Nanobody variants against phosphopantothenoylcysteine decarboxylase

The target is phosphopantothenoylcysteine decarboxylase from Streptophytina: MQTKQVNVSPRKPHILLAASGSVAAIKFSNICRCFCEWAEINEVATKASLHFIDRASLPKDVTLCTDEDEWSSWKKIGDSVLHIELRRWADIMIIAPLSANTLAKIACGLGDNLLTCIVRAWDYNKPLFVAPAMNTFMWNNPFSERHLMSIDELGISIIPPISKSLACGDYGNGAMAEPSQIYSTVRLF

The starting nanobody, numbered sequentially along its chain, is: QVQLQESGGGLVQPGGSLRLSCAASGFDFSIYWMNWVRQAPEKGLEWVSAISQYGGQKYYKDSVKGRFTVSRDNAKNTLYLQMNSLKPEDAAQYYCAKSLLGYGFFIDYRGQGTQVTVSS

Modelled complex:
Amino acid sequence: MQTKQVNVSPRKPHILLAASGSVAAIKFSNICRCFCEWAEINEVATKASLHFIDRASLPKDVTLCTDEDEWSSWKKIGDSVLHIELRRWADIMIIAPLSANTLAKIACGLGDNLLTCIVRAWDYNKPLFVAPAMNTFMWNNPFSERHLMSIDELGISIIPPISKSLACGDYGNGAMAEPSQIYSTVRLF
Amino acid sequence: QVQLQESGGGLVQPGGSLRLSCAASGFDFSIYWMNWVRQAPEKGLEWVSAISQYGGQKYYKDSVKGRFTVSRDNAKNTLYLQMNSLKPEDAAQYYCAKSLLGYGFFIDYRGQGTQVTVSS
């Protein structure tokens, strides 16, 4: 063997970035953009979240996977299963926004769409972050606390929501953390 | 506005036990990870333990694993550290600190601390 060795650079982390059905999904492209220079990204969106995502502002080199893509990619026994491929590929999963509905599904172990199937098959030796996003009444509901406790016990990292001014002049909790805060939290983990 | 008040320190013999408390106010305690850190004389801050928002994830510095137990009561806005089998090297000023997520060294805010002294 020669004394000279080939330099090996660490590869970029693989981030699976997912959105569930909340108006906060308007910010999904901003979250994706925050991570693009540091990481390789695949995106997952629930049907409900697609109504809010600004697809035109998503980075062009990032793939967005949907429930339709999973069904169309599997034709016969032996073919690759998309949610298994995505969980294997990912080093880190981030669900932002995490809706109250998707939180409940994850807490109860449902696997009824691409996002929840990935979580149901997730390898908890890898980080899974969630950024909850729901109105203040849902956030304060006792089911939210129960479901958040359940996912905490699974080892899921909860990025706390923030308070925002409401149109009525009050402050409410439950708004999704800002994209830059999600980015910095994941980077510091 | 954010306030953390540590208590429960004192003098104990090697092998003894203490339970530290940290009363929190001025912020929403339940949405933050909480940490215990300590500082011995003429040394820097040393991370000791962390607990997730709902207690589902608990982490410890290797030298205290099996001897220390972190816990929290969100209804009382209180963080605890049960310290058993105390050693002279555990003597320090103990502080609690909040962080957004995860364990390790991150001090967003801390109180005055509580002194733990271990001597024969």

All structures here are predictions, and every binding outcome is inferred from them rather than measured.

Design 1. Gly56His/Gln57His/Gly102Leu alters the binder's CDR2 and CDR3. The Gly56 backbone hydrogen-bonds to target Asp152, and Gly102 grazes target Phe189. Gln57 bonds to the target's Asp152 side chain and its backbone at Asp152 and Ile156, and rests against Gly155. The variant is predicted to bind the target far worse than the start. No reliable pose emerges; crowding around Asp152 is plausible, but the replacements cannot be judged separately.

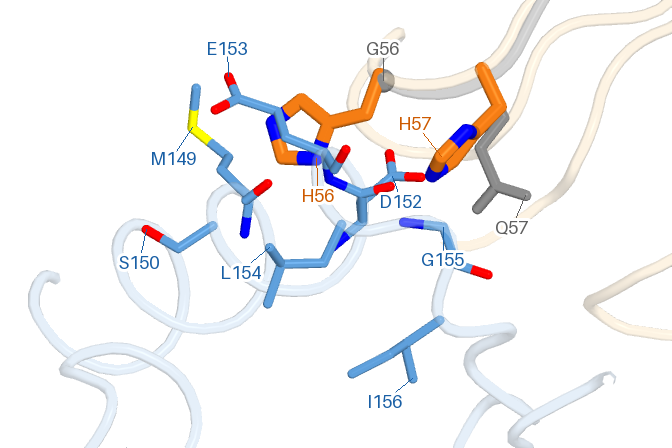
Gly56His/Gln57His is laid onto the incumbent's pose near target Asp152, Gly155 and Ile156, with old side chains gray, new ones orange and target residues blue. Dashes in these pictures mark polar contacts in a single prediction; some don't hold up in repeat predictions, and the text doesn't count them.

Design 2. Gln53Tyr replaces a CDR2 residue that hydrogen-bonds to the backbone of target Ile158. This replacement greatly worsens predicted binding. The nanobody can no longer be placed with confidence, perhaps because tyrosine cannot present a hydrogen-bonding group where the glutamine amide does.

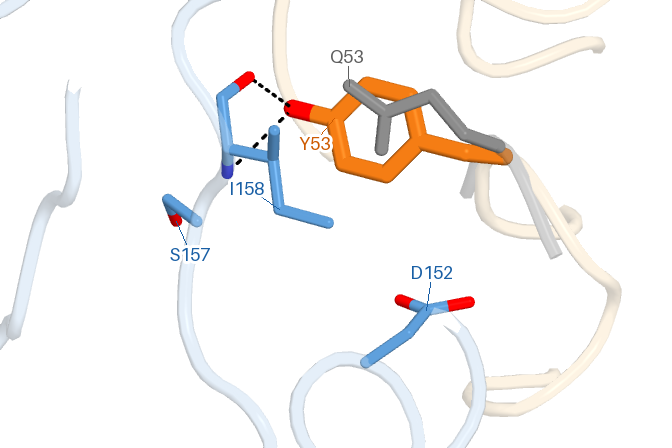
Gln53Tyr is shown with target Asp152, Ser157 and Ile158.

Design 3. Gln57Arg changes only the glutamine that bridges target Asp152 and Ile156. Predicted binding after this replacement deteriorates sharply, and the pose is uncertain. Although arginine can pair with aspartate, it is longer and its side chain accepts no hydrogen bonds, so it probably cannot reproduce the amide's network.

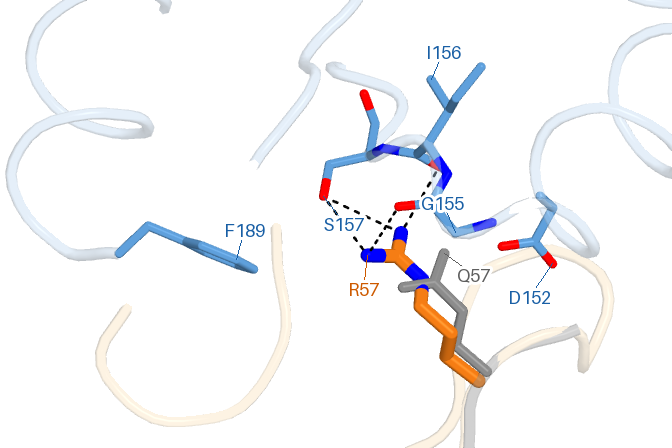
Gln57Arg is shown with target Asp152, Gly155, Ile156 and Phe189.

Design 4. Ser52His exchanges a small CDR2 side chain, hydrogen-bonded to target Asp152, for a ring. The resulting variant is expected to bind the target far worse. Its contacts cannot be assigned, but imidazole may not fit where the short hydroxyl group meets the carboxylate.

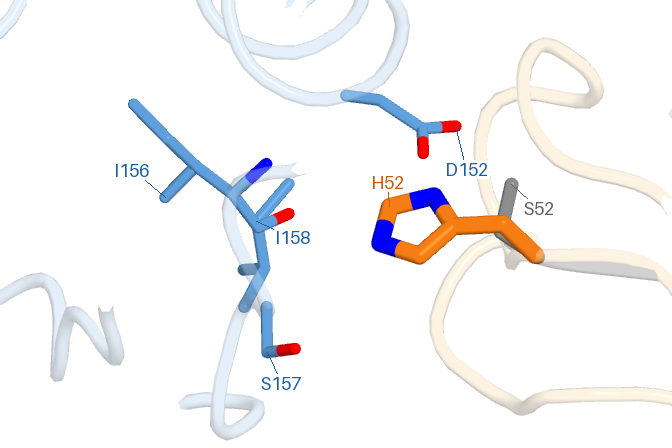
Ser52His is laid onto the incumbent's pose near target Asp152, Ile156 and Ile158.

Design 5. Gly56Arg/Gln57Val/Leu101Ile changes two partners of target Asp152 and a CDR3 leucine lying against target Phe129, Ser157, Ile158, Thr185 and Phe189. The combination greatly worsens modelled binding and yields no dependable pose. Valine cannot form glutamine's side-chain hydrogen bonds, which is one possible cause among several.

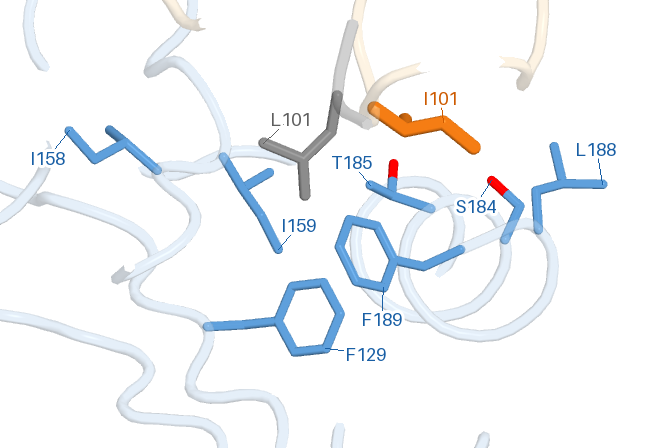
Leu101Ile is laid onto the incumbent's pose near target Phe129, Ile158, Thr185 and Phe189.

Design 6. Ser52His/Tyr54Thr/Gly102Val alters the serine bonded to target Asp152, the glycine beside target Phe189, and a CDR2 tyrosine covering target Leu148, Met149, Asp152 and Ile158. Computed binding after these replacements deteriorates severely, leaving the interface undefined. Ser52His is very damaging alone, so little can be inferred about the other two.

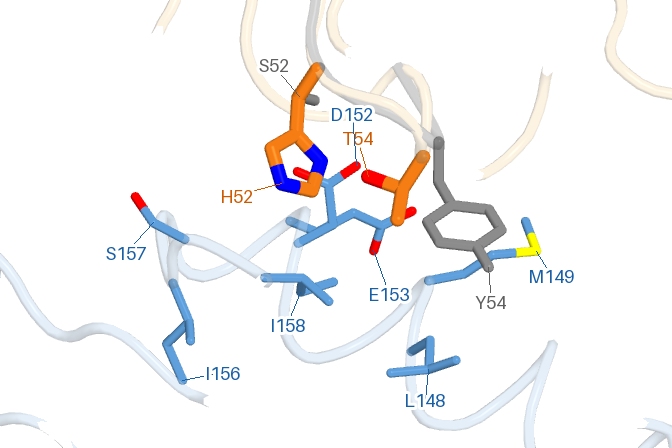
Ser52His/Tyr54Thr is laid onto the incumbent's pose near target Leu148, Met149 and Asp152.

Design 7. Gln57Arg/Ile107Leu replaces the glutamine bonded to target Asp152 and Ile156, along with a CDR3 isoleucine that has no consistent target contact. This variant is predicted to bind far worse than the incumbent. Again no pose is trustworthy, and the conservative change at position 107 apparently cannot offset the arginine.

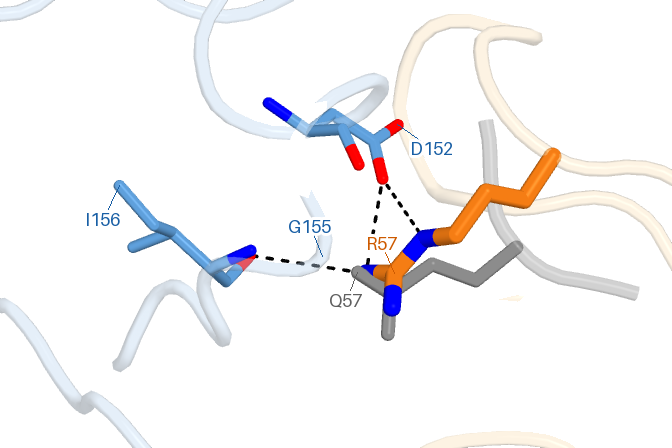
Gln57Arg is shown with target Asp152, Gly155 and Ile156.

Design 8. Gln53Trp/Tyr54Ile changes the glutamine bonded to target Ile158 and the tyrosine lying on the target helix that carries Asp152. The pair leaves predicted binding about the same, and the incumbent stays. Trp53 keeps the bond to the Ile158 backbone and packs against target Ile158 and Pro160, so bulk alone seems not to explain design 2. Ile54 still touches target Leu148, Met149 and Asp152. The pose shifts: binder Gln57 gains contact with Asp152 and Tyr103 bonds to the backbone of target Ser184, while binder residues 54 and 55 lose their backbone bonds to Asp152 and Leu101 leaves target Phe129 and Ser157. Gains and losses probably cancel.

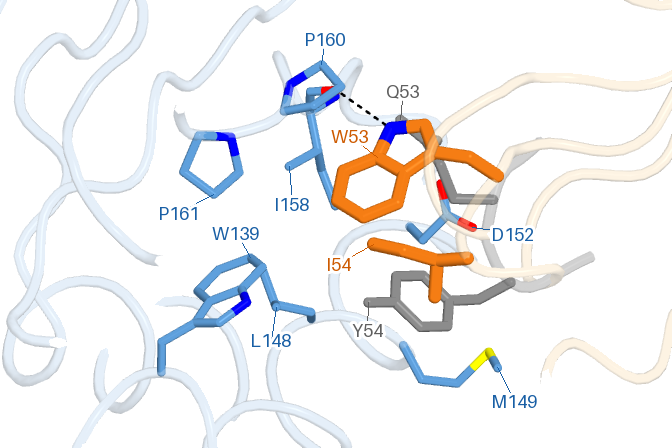
Gln53Trp/Tyr54Ile is shown with target Leu148, Met149, Asp152, Ile158 and Pro160.

Design 9. Gly102Glu adds an acidic side chain where CDR3 just brushes target Phe189. Predicted binding after this replacement deteriorates greatly, with no well-defined pose. A charge beside the aromatic ring may be costly, or the loop may need glycine's backbone freedom.

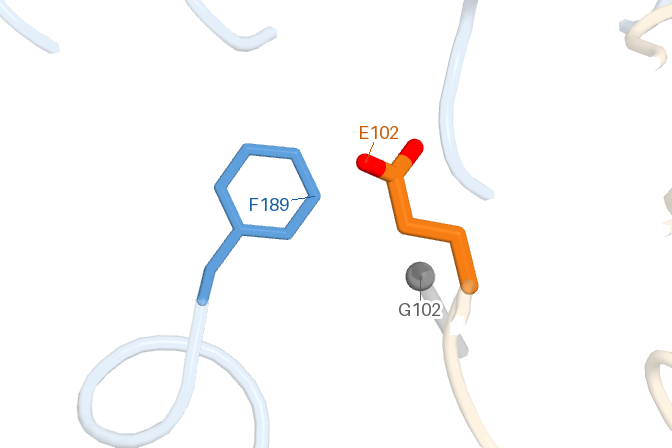
Gly102Glu is shown with target Phe189.

Design 10. Gly56Ser/Leu100Asp/Gly102Ser replaces the glycines beside target Asp152 and Phe189 and a CDR3 leucine resting on target Pro160 and Gln181. The variant is expected to bind the target worse. Its placement is unreliable, and either lost hydrophobic packing or restricted loop geometry could be responsible.

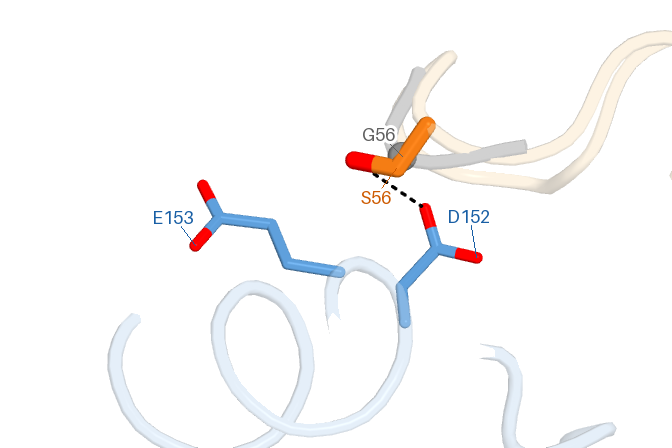
Gly56Ser is shown with target Asp152 and Glu153.

Design 11. Ile31Trp/Tyr54Ile/Gly56His alters a CDR1 isoleucine touching target Pro160 and two CDR2 residues whose backbones bond to target Asp152. Together these greatly worsen computed binding, and no contacts can be read with confidence. Suspicion falls on His56, since every design replacing Gly56 fares poorly, although none isolates it.

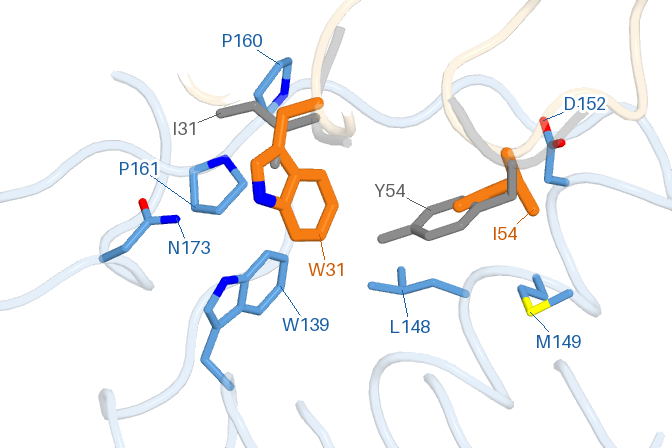
Ile31Trp/Tyr54Ile is shown with target Trp139, Leu148, Asp152 and Pro160.

Design 12. Gln53Leu/Gln57Tyr/Leu100Met removes both glutamines that bond to the target backbone and the leucine on target Pro160 and Gln181. Modelled binding after these replacements deteriorates steeply, and the nanobody has no reliable position. Loss of the two amides is a likely cause; the methionine's effect is unknown.

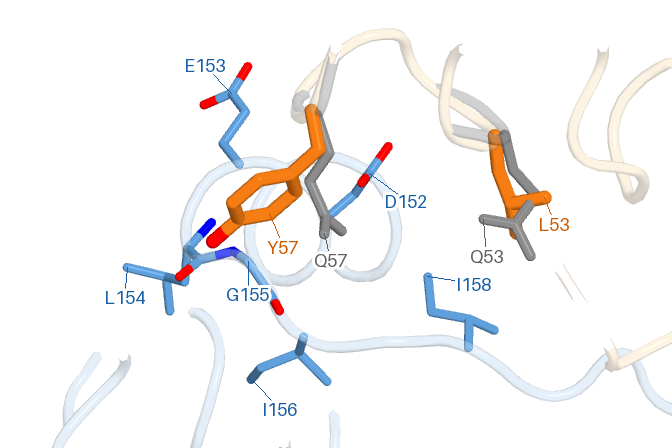
Gln53Leu/Gln57Tyr is laid onto the incumbent's pose near target Asp152, Ile156 and Ile158.

Design 13. Ile31Tyr/Leu101Ile changes the CDR1 contact with target Pro160 and the leucine on the target patch around Phe129 and Phe189. This variant is predicted to bind the target better and becomes the incumbent. Tyr31 reaches target Trp139 and Pro161 as well as Pro160, while Ile101 keeps the leucine's contacts except target Ile158. Aromatic rings pack well against proline and tryptophan, which suggests a role for Tyr31, but neither replacement is tested alone.

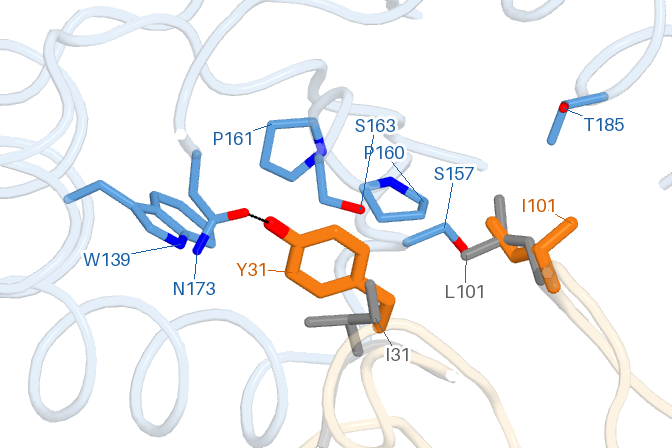
Ile31Tyr/Leu101Ile is shown with target Trp139, Ser157, Pro160, Pro161 and Thr185.

Design 14. Phe106Glu, made on the new incumbent, replaces a CDR3 phenylalanine with no lasting target contact. The replacement improves predicted binding and is carried forward. Glu106 also makes no persistent contact, so the contacts do not explain the gain.

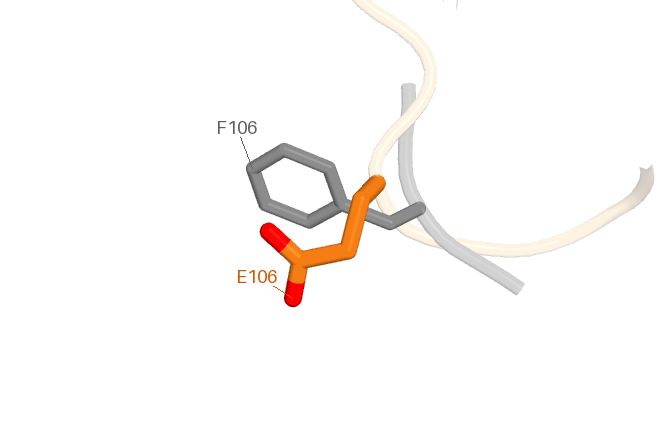
Phe106Glu is shown with no target residue close enough to draw.

Design 15. Asp28Thr/Ile101Val/Tyr103Ser alters CDR1 and CDR3. In the incumbent, Asp28 hydrogen-bonds to target Ser163, Ile101 touches target Phe129, Ser157, Ile159 and Thr185, and Tyr103 has no regular target partner. Predicted binding after these replacements improves greatly, and all three are kept. In a shifted pose, Ser103 lies against target Ser157 and bonds to the Ile158 backbone, Val101 retains only Thr185, and Thr28 has no stable contact. Binder Trp33 and Glu106 now meet target Phe189 and Leu188, respectively. Smaller side chains may let CDR3 settle against the target strand, although no single replacement can be credited.

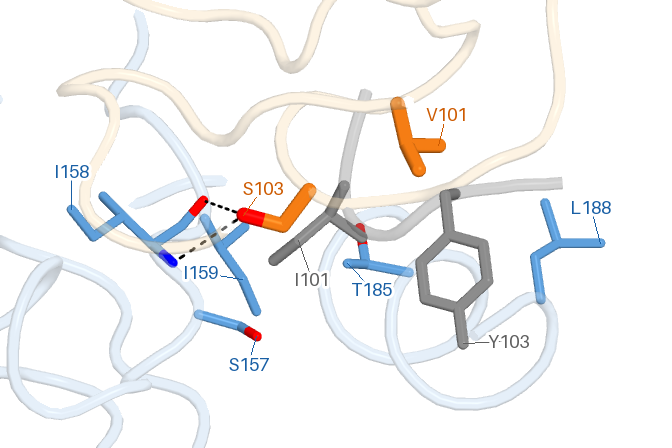
Ile101Val/Tyr103Ser is shown with the old binder laid onto the new pose, near target Ser157, Ile158, Thr185 and Leu188.

The best design overall carries Asp28Thr/Ile31Tyr/Leu101Val/Tyr103Ser/Phe106Glu, has a confidently modelled interface and is predicted to bind far better than the start: QVQLQESGGGLVQPGGSLRLSCAASGFTFSYYWMNWVRQAPEKGLEWVSAISQYGGQKYYKDSVKGRFTVSRDNAKNTLYLQMNSLKPEDAAQYYCAKSLVGSGFEIDYRGQGTQVTVSS

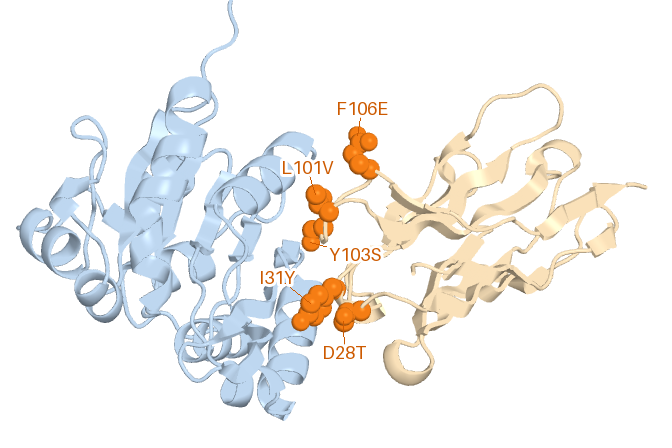
The final complex is shown with the target pale blue, the binder pale orange and side chains that differ from the start as orange spheres.

The predictions favor a binder whose CDR2 surrounds target Asp152 with hydrogen bonds, using a small hydroxyl at position 52, the backbone of Tyr54, Gly55 and Gly56, and an amide at 57. They also favor hydrogen bonds to the target backbone, from Gln57 to Ile156 and from Gln53 and Ser103 to Ile158. Around this polar center, the best design places aromatic rings on hydrophobic surfaces: Tyr54 on target Leu148 and Met149, Trp33 on target Phe189, and Tyr31 on target Pro160, Pro161 and Trp139, to which it also hydrogen-bonds. In CDR3, the preferred combination has a compact hydrophobic residue at 101, glycine at 102, serine at 103 and glutamate at 106.

The binder replacements most clearly disfavored are histidine at 52, tyrosine at 53, arginine at 57 and glutamate at 102, each very damaging to predicted binding on its own. Replacing Gly56 or Leu100 also looks risky, but that evidence comes only from combinations.